The target is the YdaF protein from Weissella, or possibly one domain of it. The starting binder is a 64-residue minibinder.

Target sequence: MGELKTRLANLTQFESERLVMRHAVETDAADMYELFHDPEVTRWIHVPVPESVAETLEYSIRRYHLADPLGKYVLIEKASGKMIGSIDIRLTEKNASAETGYVLNHDYWGAGYMTEALKAVIRVGFEQLGLHRIESYHAPANAASGRVMQRAGMTYEGRLRDYERLPNGTFVDSNVYSILKTEYDH

Starting binder sequence: MKLILKPTMTVEEIKEETSRFFKANGLPDKQLALVFDLFPVLDLSSEEGLQVVIELVYKFKARN

Co-folded model of the target and the binder:
């Protein structure tokens, strides 16, 4: 296992002011179901989502999060203990880089939680993992996701044509944002 | 009041005890329904499966 992958495996938990980022546990199933059982949240998610709390436990937690926890975190609101979202770190080890993606419970939008979580990933990615570059992508129509990336200090790099193939067979563009270690240190 | 669930209970007995706990603590019916939604994928005849139920119920209690 490479050095970056080992550091990521050892990063089992990290925090921000209001959030704990940790690996999922089975008792997150009800909160995770609530997160994905909202059309506003799932508008930009192009994979099948579980239709019940039981399916969430079996497929999202057991077969996805618990089966391979590397770089996969849930967002726990400190005040309530509620799981309100998720964020991940997907390494490209040869480039010392990572892609991050995220989702937040609709009831928690507009309060800076996603920007806070993204800033925490950027911090641990550079300070704990030793990454050189962190990137994230969003559908151009999902302007809110782009604003989160801007507020987290990421730089817009461009619009990638037909970058994602949807399950229905159509191709869509993606906007890409990134941040470099040299920019973070500034 | 404590929530006491045993591996020898039937699913209906577990539902009844959980419902009684929710009522006694003024917890929302919506949350009770979410607990019940887990039952098909838990081994309610094992201590481990029952512990998941107990932990979720107390997580909801602490939240309310």
């Amino acid at each position: 296992m490479g050095e970056l992958k080992t550091r990521l495996a050892n990063l089992t938990q990290f925090e921000s002011e209001r959030l704990v980022m940790r690996h999922a546990v089975e008792t997150d199933a009800a909160d995770m179901y609530e997160l994905f059982h909202d059309p506003e949240v799932t508008r930009w998610i192009h994979v099948p989502v579980p239709e019940s709390v039981a399916e969430t436990l079996e497929y999202s937690i057991r077969r996805y999060h618990l089966a391979d926890p590397l770089g996969k975190y849930v967002l726990i609101e400190k005040a309530s203990g509620k799981m309100i979202g998720s964020i991940d770190i997907r390494l490209t080890e040869k480039n010392a880089s990572a892609e991050t993606g995220y989702v937040l419970n609709h009831d928690y939008w507009g309060a800076g939680y996603m920007t806070e979580a993204l800033k925490a990933v950027i911090r641990v990615g550079f300070e704990q993992l030793g990454l050189h570059r962190i990137e994230s992508y969003h559908a151009p129509a999902n302007a809110a996701s782009g604003r989160v990336m801007q507020r987290a200090g990421m730089t817009y790099e461009g619009r990638l044509r037909d970058y994602e193939r949807l399950p229905n067979g159509t191709f869509v563009d993606s906007n890409v944002y990134s941040i470099l270690k040299t920019e973070y240190d500034h | 009041m404590k929530l006491i669930l045993k591996p020898t209970m039937t699913v209906e007995e577990i539902k009844e005890e959980t419902s009684r706990f929710f009522k006694a603590n003024g917890l929302p019916d919506k949350q009770l329904a979410l607990v019940f939604d887990l039952f098909p994928v838990l081994d309610l005849s094992s201590e481990e499966g029952l512990q998941v139920v107990i932990e979720l119920v107390y997580k909801f209690k602490a939240r309310n």

The site on the target includes a helical stretch carrying T27, A30, Y33 and the acidic D28 and D31. Another helix presents V53, A54, L57 and R62, and a nearby loop holds S80, G81 and K82. Every structure and outcome here is a computed prediction, with no measurement of binding behind it.

Each design makes a substitution in the binder and is compared with the working design, the best one up to that point.

## Design 1: K59H

Can histidine stand in for K59? This lysine, in binder helix 3, forms salt bridges with target D28 and D31 and a hydrogen bond to the T27 backbone, near the like-charged R22.

The design ranks worse, and its position on the target becomes uncertain. Shorter and mostly uncharged, histidine probably cannot keep the salt bridges.

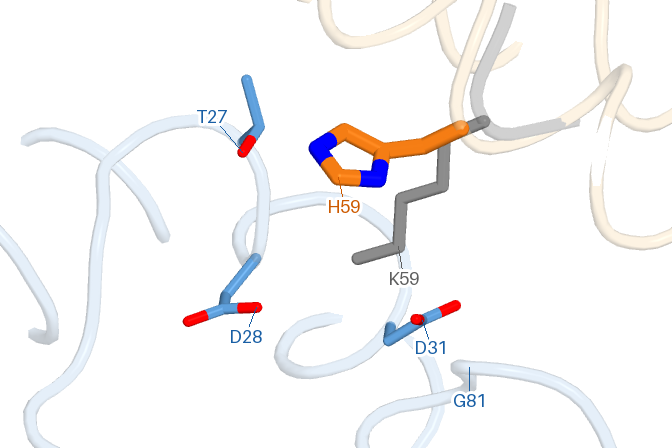
K59H beside target T27, D28 and D31, with the old side chain gray, the new one orange and target residues blue. Only one of the repeated predictions is pictured each time, with dashes for its possible hydrogen bonds; some don't hold up in repeat predictions, and the text doesn't count them.

## Design 2: R63E

Binder R63, also in helix 3, pairs with target D31 but lies against the positive K82. What does reversing its charge do?

It ranks worse, with no reliable complex predicted. Losing the salt bridge and placing an acid near D31 likely outweighs any attraction to K82.

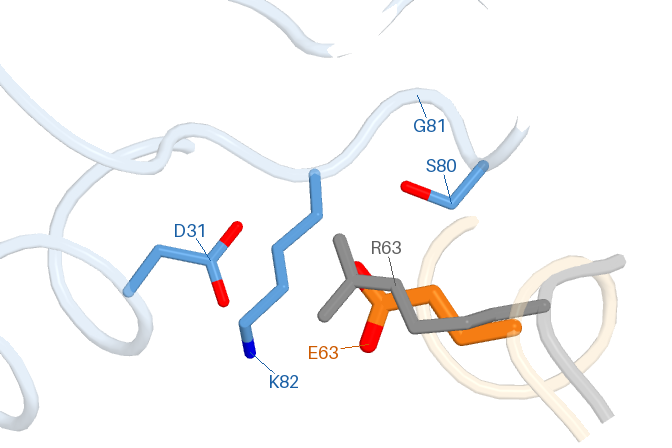
R63E with target D31, S80 and K82.

## Design 3: E55D

E55, in binder helix 3, only grazes target T27. Does shortening it by one carbon matter?

The ranking is about the same, so E55 stays. Aspartate keeps both the charge and the faint contact with T27, which may explain why so little changes.

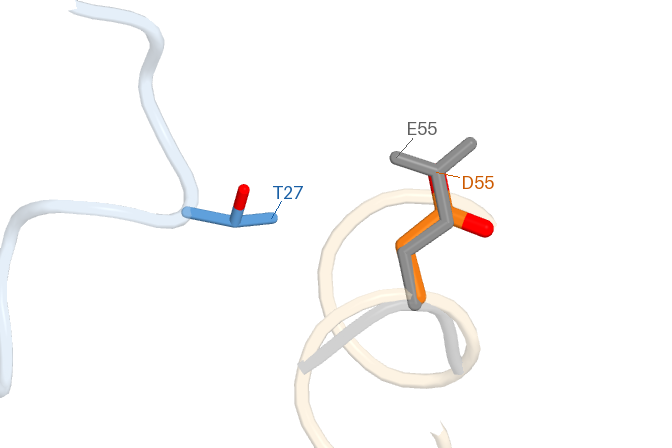
E55D next to target T27.

## Design 4: D37M

In binder helix 2, D37 rests against target V53. How does a nonpolar methionine fare there?

This design ranks worse and has no dependable placement. The contact with valine does not explain why, though the site may need a short or polar side chain.

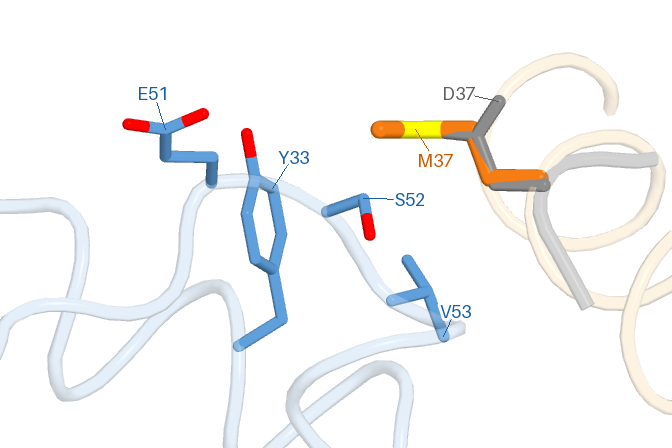
D37M near target Y33, S52 and V53.

## Design 5: K59R

What if arginine replaces binder K59, the partner of target D28, D31 and the T27 backbone?

Arginine ranks better, and K59R enters the working design. R59 keeps the lysine's contacts, still near target R22, while also lying against T27 and adding hydrogen bonds to T27 and the G81 backbone. Its broad guanidinium group probably reaches more acceptors while preserving the positive charge.

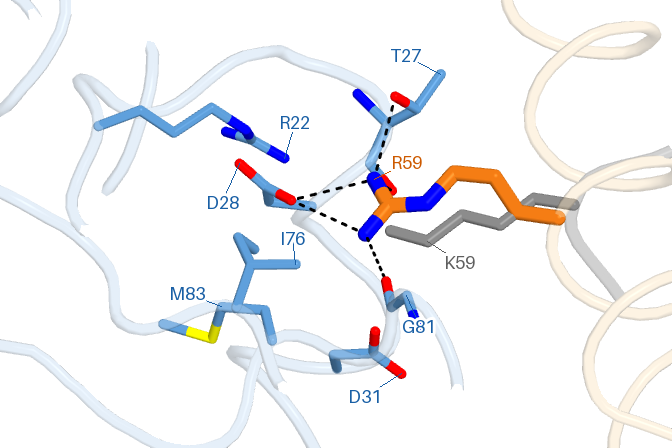
K59R among target R22, T27, D28, D31 and G81.

## Design 6: R59E

Binder R59 now links target T27, D28, D31 and G81, but sits close to the positive R22. How does glutamate compare?

It ranks far worse, leaving the binding arrangement unresolved. Repulsion from the two aspartates likely overwhelms any benefit from R22.

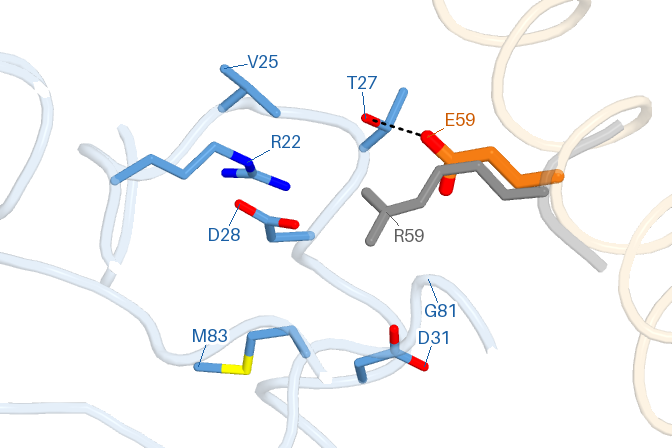
R59E with target R22, D28 and D31.

## Design 7: R59N

Can neutral asparagine take over from binder R59, with its salt bridges to target D28 and D31 and hydrogen bonds to T27 and G81?

The result ranks far worse, and no trustworthy interface emerges. Asparagine can donate hydrogen bonds, but together the variants here suggest a need for both length and positive charge.

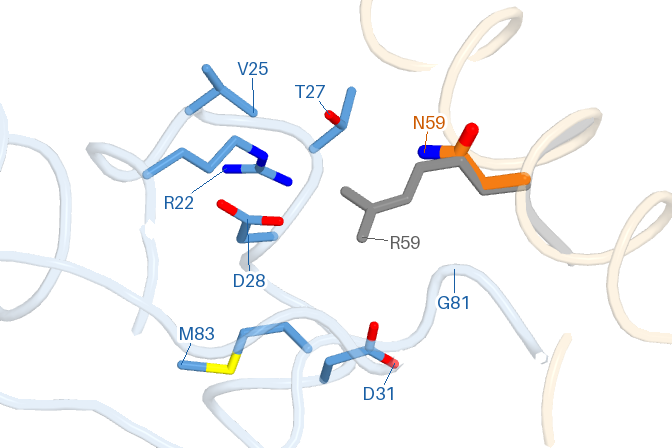
R59N beside target T27, D28, D31 and G81.

## Design 8: F60G

F60, in binder helix 3, makes only light contact with target A30 and D31. What happens without its side chain?

With glycine the design ranks far worse and cannot be placed with confidence. Such faint contacts hardly account for that. The ring may support the binder's own fold, and glycine tends to destabilize helices.

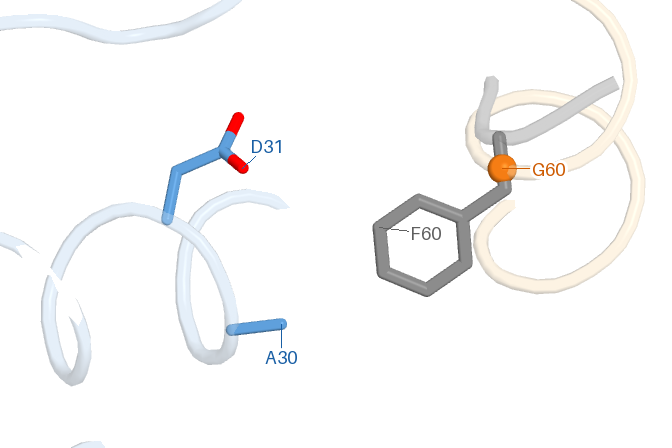
F60G near target A30 and D31.

## Design 9: E55T

How does threonine do in place of binder E55, which just brushes target T27?

It ranks far worse, with the docking left in doubt. The contacts offer no explanation. Since aspartate is tolerated in the earlier K59 design, the lost negative charge or threonine's branching within a helix may be responsible.

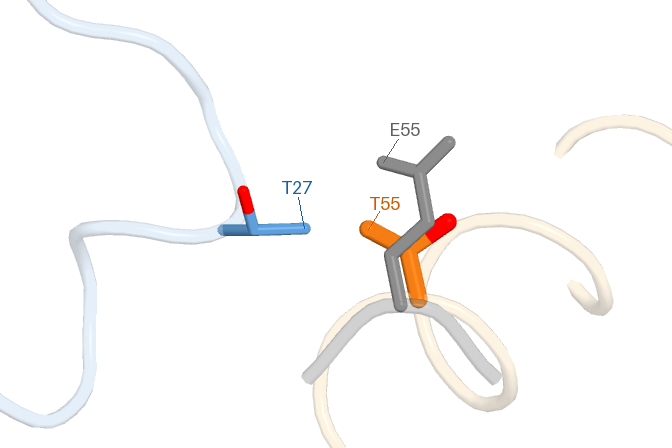
E55T next to target T27.

## Design 10: V41Y

V41, in a binder loop, nestles against target A54 and L57, and its backbone hydrogen-bonds to R62. What does a tyrosine do here?

The substitution ranks far worse and yields no convincing complex. A large ring probably does not fit the space that valine fills.

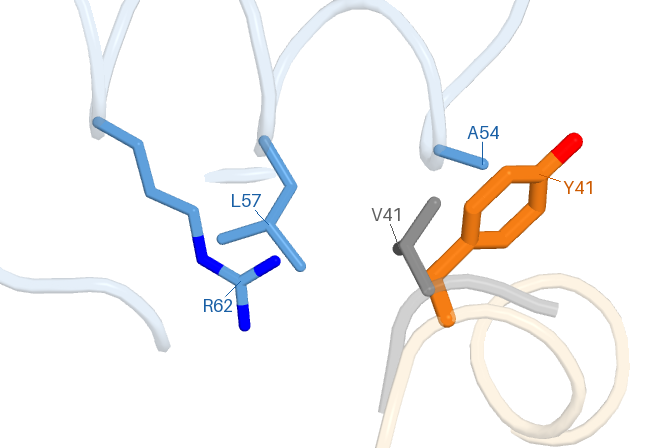
V41Y with target A54, L57 and R62.

## Design 11: V41H

What about the smaller ring of histidine, where binder V41 meets target A54, L57 and R62?

Histidine also ranks far worse, again without a settled placement. It is still bulkier than valine and more polar, likely a poor match for alanine and leucine.

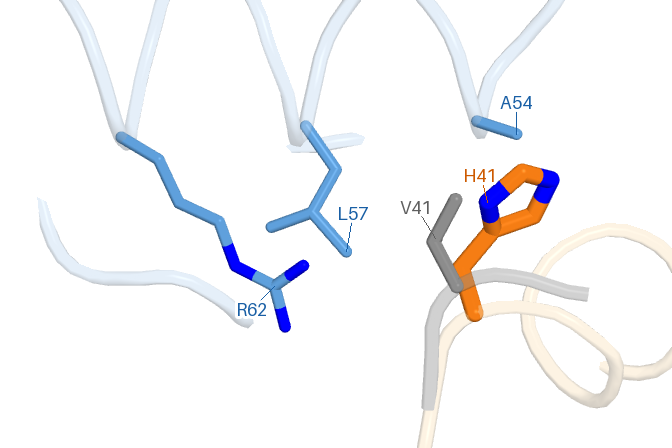
V41H with target A54, L57 and R62.

## Design 12: R63F

Binder R63 forms a salt bridge with target D31 and leans on K82. How does an uncharged phenylalanine compare?

It ranks far worse, and its contacts cannot be reliably predicted. Like glutamate, it removes the like-charge pairing with K82 but gives up the bridge to D31, which appears to matter more.

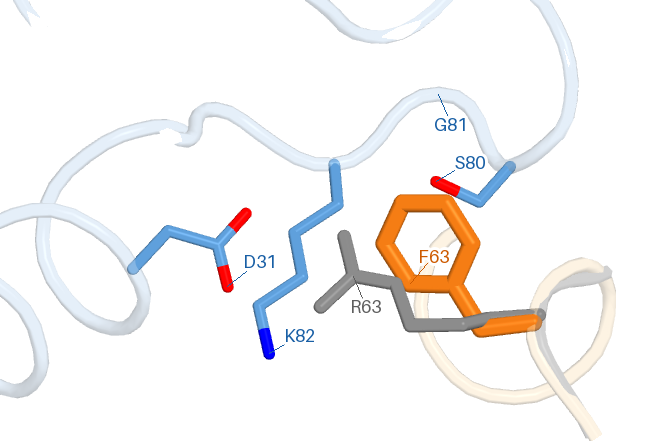
R63F, laid onto the earlier design's pose, with target D31 and K82.

## Design 13: V41I

Isoleucine is one carbon larger than binder V41, which contacts target A54, L57 and R62. Is that difference felt?

The design ranks worse, so valine stays. I41 still touches A54 and now meets E58, but the L57 contact and the hydrogen bond to R62 are gone. Even this small addition seems to shift the loop.

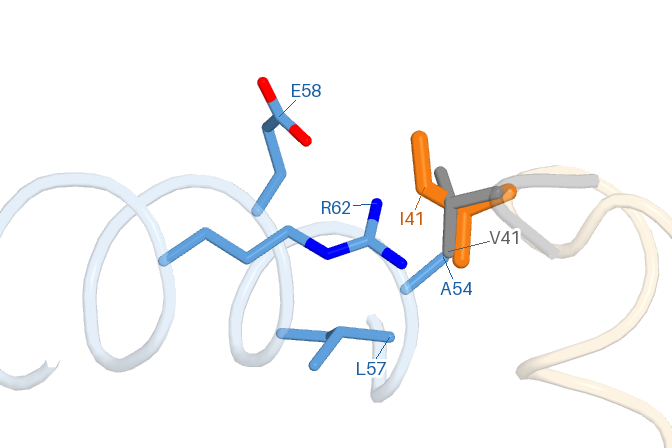
V41I among target A54, L57, E58 and R62.

## Design 14: L34Y

L34, in binder helix 2, sits against target A30, Y33 and V53. What follows from putting tyrosine there?

Tyrosine ranks far better, and L34Y joins K59R in the working design. Y34 touches the same residues, while binder D37 gains a hydrogen bond to the target's V53 backbone. The broader ring may cover this largely nonpolar patch more fully and seat the helix better.

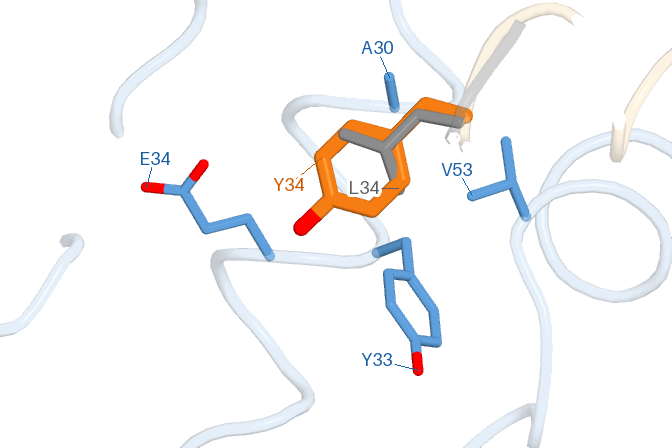
L34Y against target A30, Y33 and V53.

## Design 15: V41Y

With binder Y34 in place, how does tyrosine fare instead of V41, the neighbor of target A54, L57 and R62?

Once more it ranks far worse, with no credible arrangement on the target. The apparent shortage of room at this loop seems unaffected by L34Y.

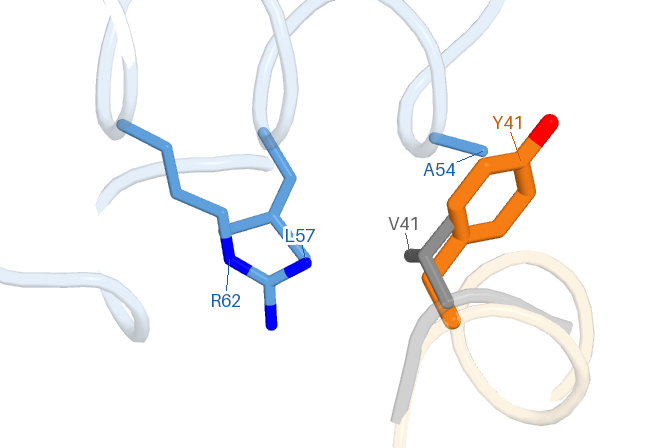
V41Y in the Y34 design, with target A54, L57 and R62.

## Design 16: L38M

L38, in binder helix 2, lies against target V53 and L57. How does unbranched methionine compare?

It ranks better, and L38M is kept. M38 holds the same partners, while binder D37 gains contact with target S52 and a hydrogen bond between its own backbone and that of A54. Methionine's flexibility may let the helix settle closer.

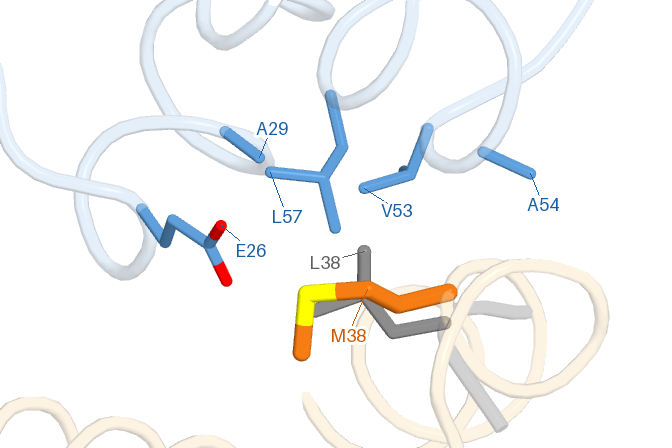
L38M near target V53, A54 and L57.

## The final design

The best design overall is L34Y+L38M+K59R. It ranks far better than the start, and its interface is predicted with confidence.

Final binder sequence: MKLILKPTMTVEEIKEETSRFFKANGLPDKQLAYVFDMFPVLDLSSEEGLQVVIELVYRFKARN

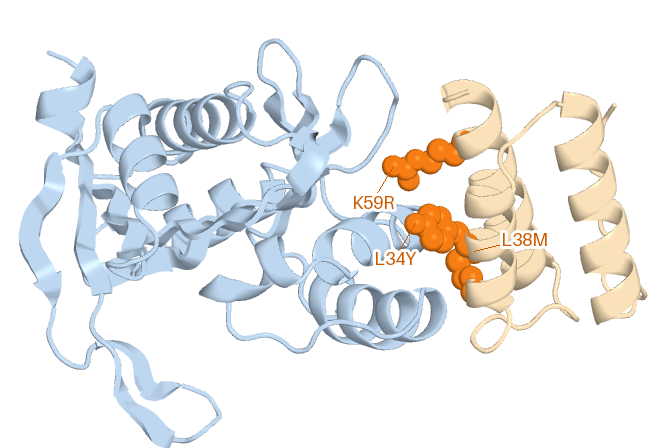
The whole final complex, with the target pale blue, the binder pale orange and side chains that differ from the start as orange spheres.

## What this target wants

The predictions favor long, positive side chains facing the target's acidic patch. Arginine does best among the residues tried at binder position 59, reaching target D28, D31, T27 and G81, and binder R63 adds a bridge to D31. The nearby target R22 and K82 do not make acidic replacements favorable.

On the target's nonpolar surface, the predictions favor an aromatic tyrosine at binder position 34 over A30, Y33 and V53, a flexible methionine at 38 against V53 and L57, and a compact valine at 41 beside A54 and L57. Binder D37 adds hydrogen bonds to the target backbone, while binder L42 and L56, both untested, touch target L57 and T27 respectively.

The changes to avoid, by these predictions, are losing the positive charge at binder position 59 or 63, enlarging 41 and placing methionine at 37. Light contact does not make a position free to change: the predictions also favor keeping binder F60 over glycine, and an acid at 55 over threonine.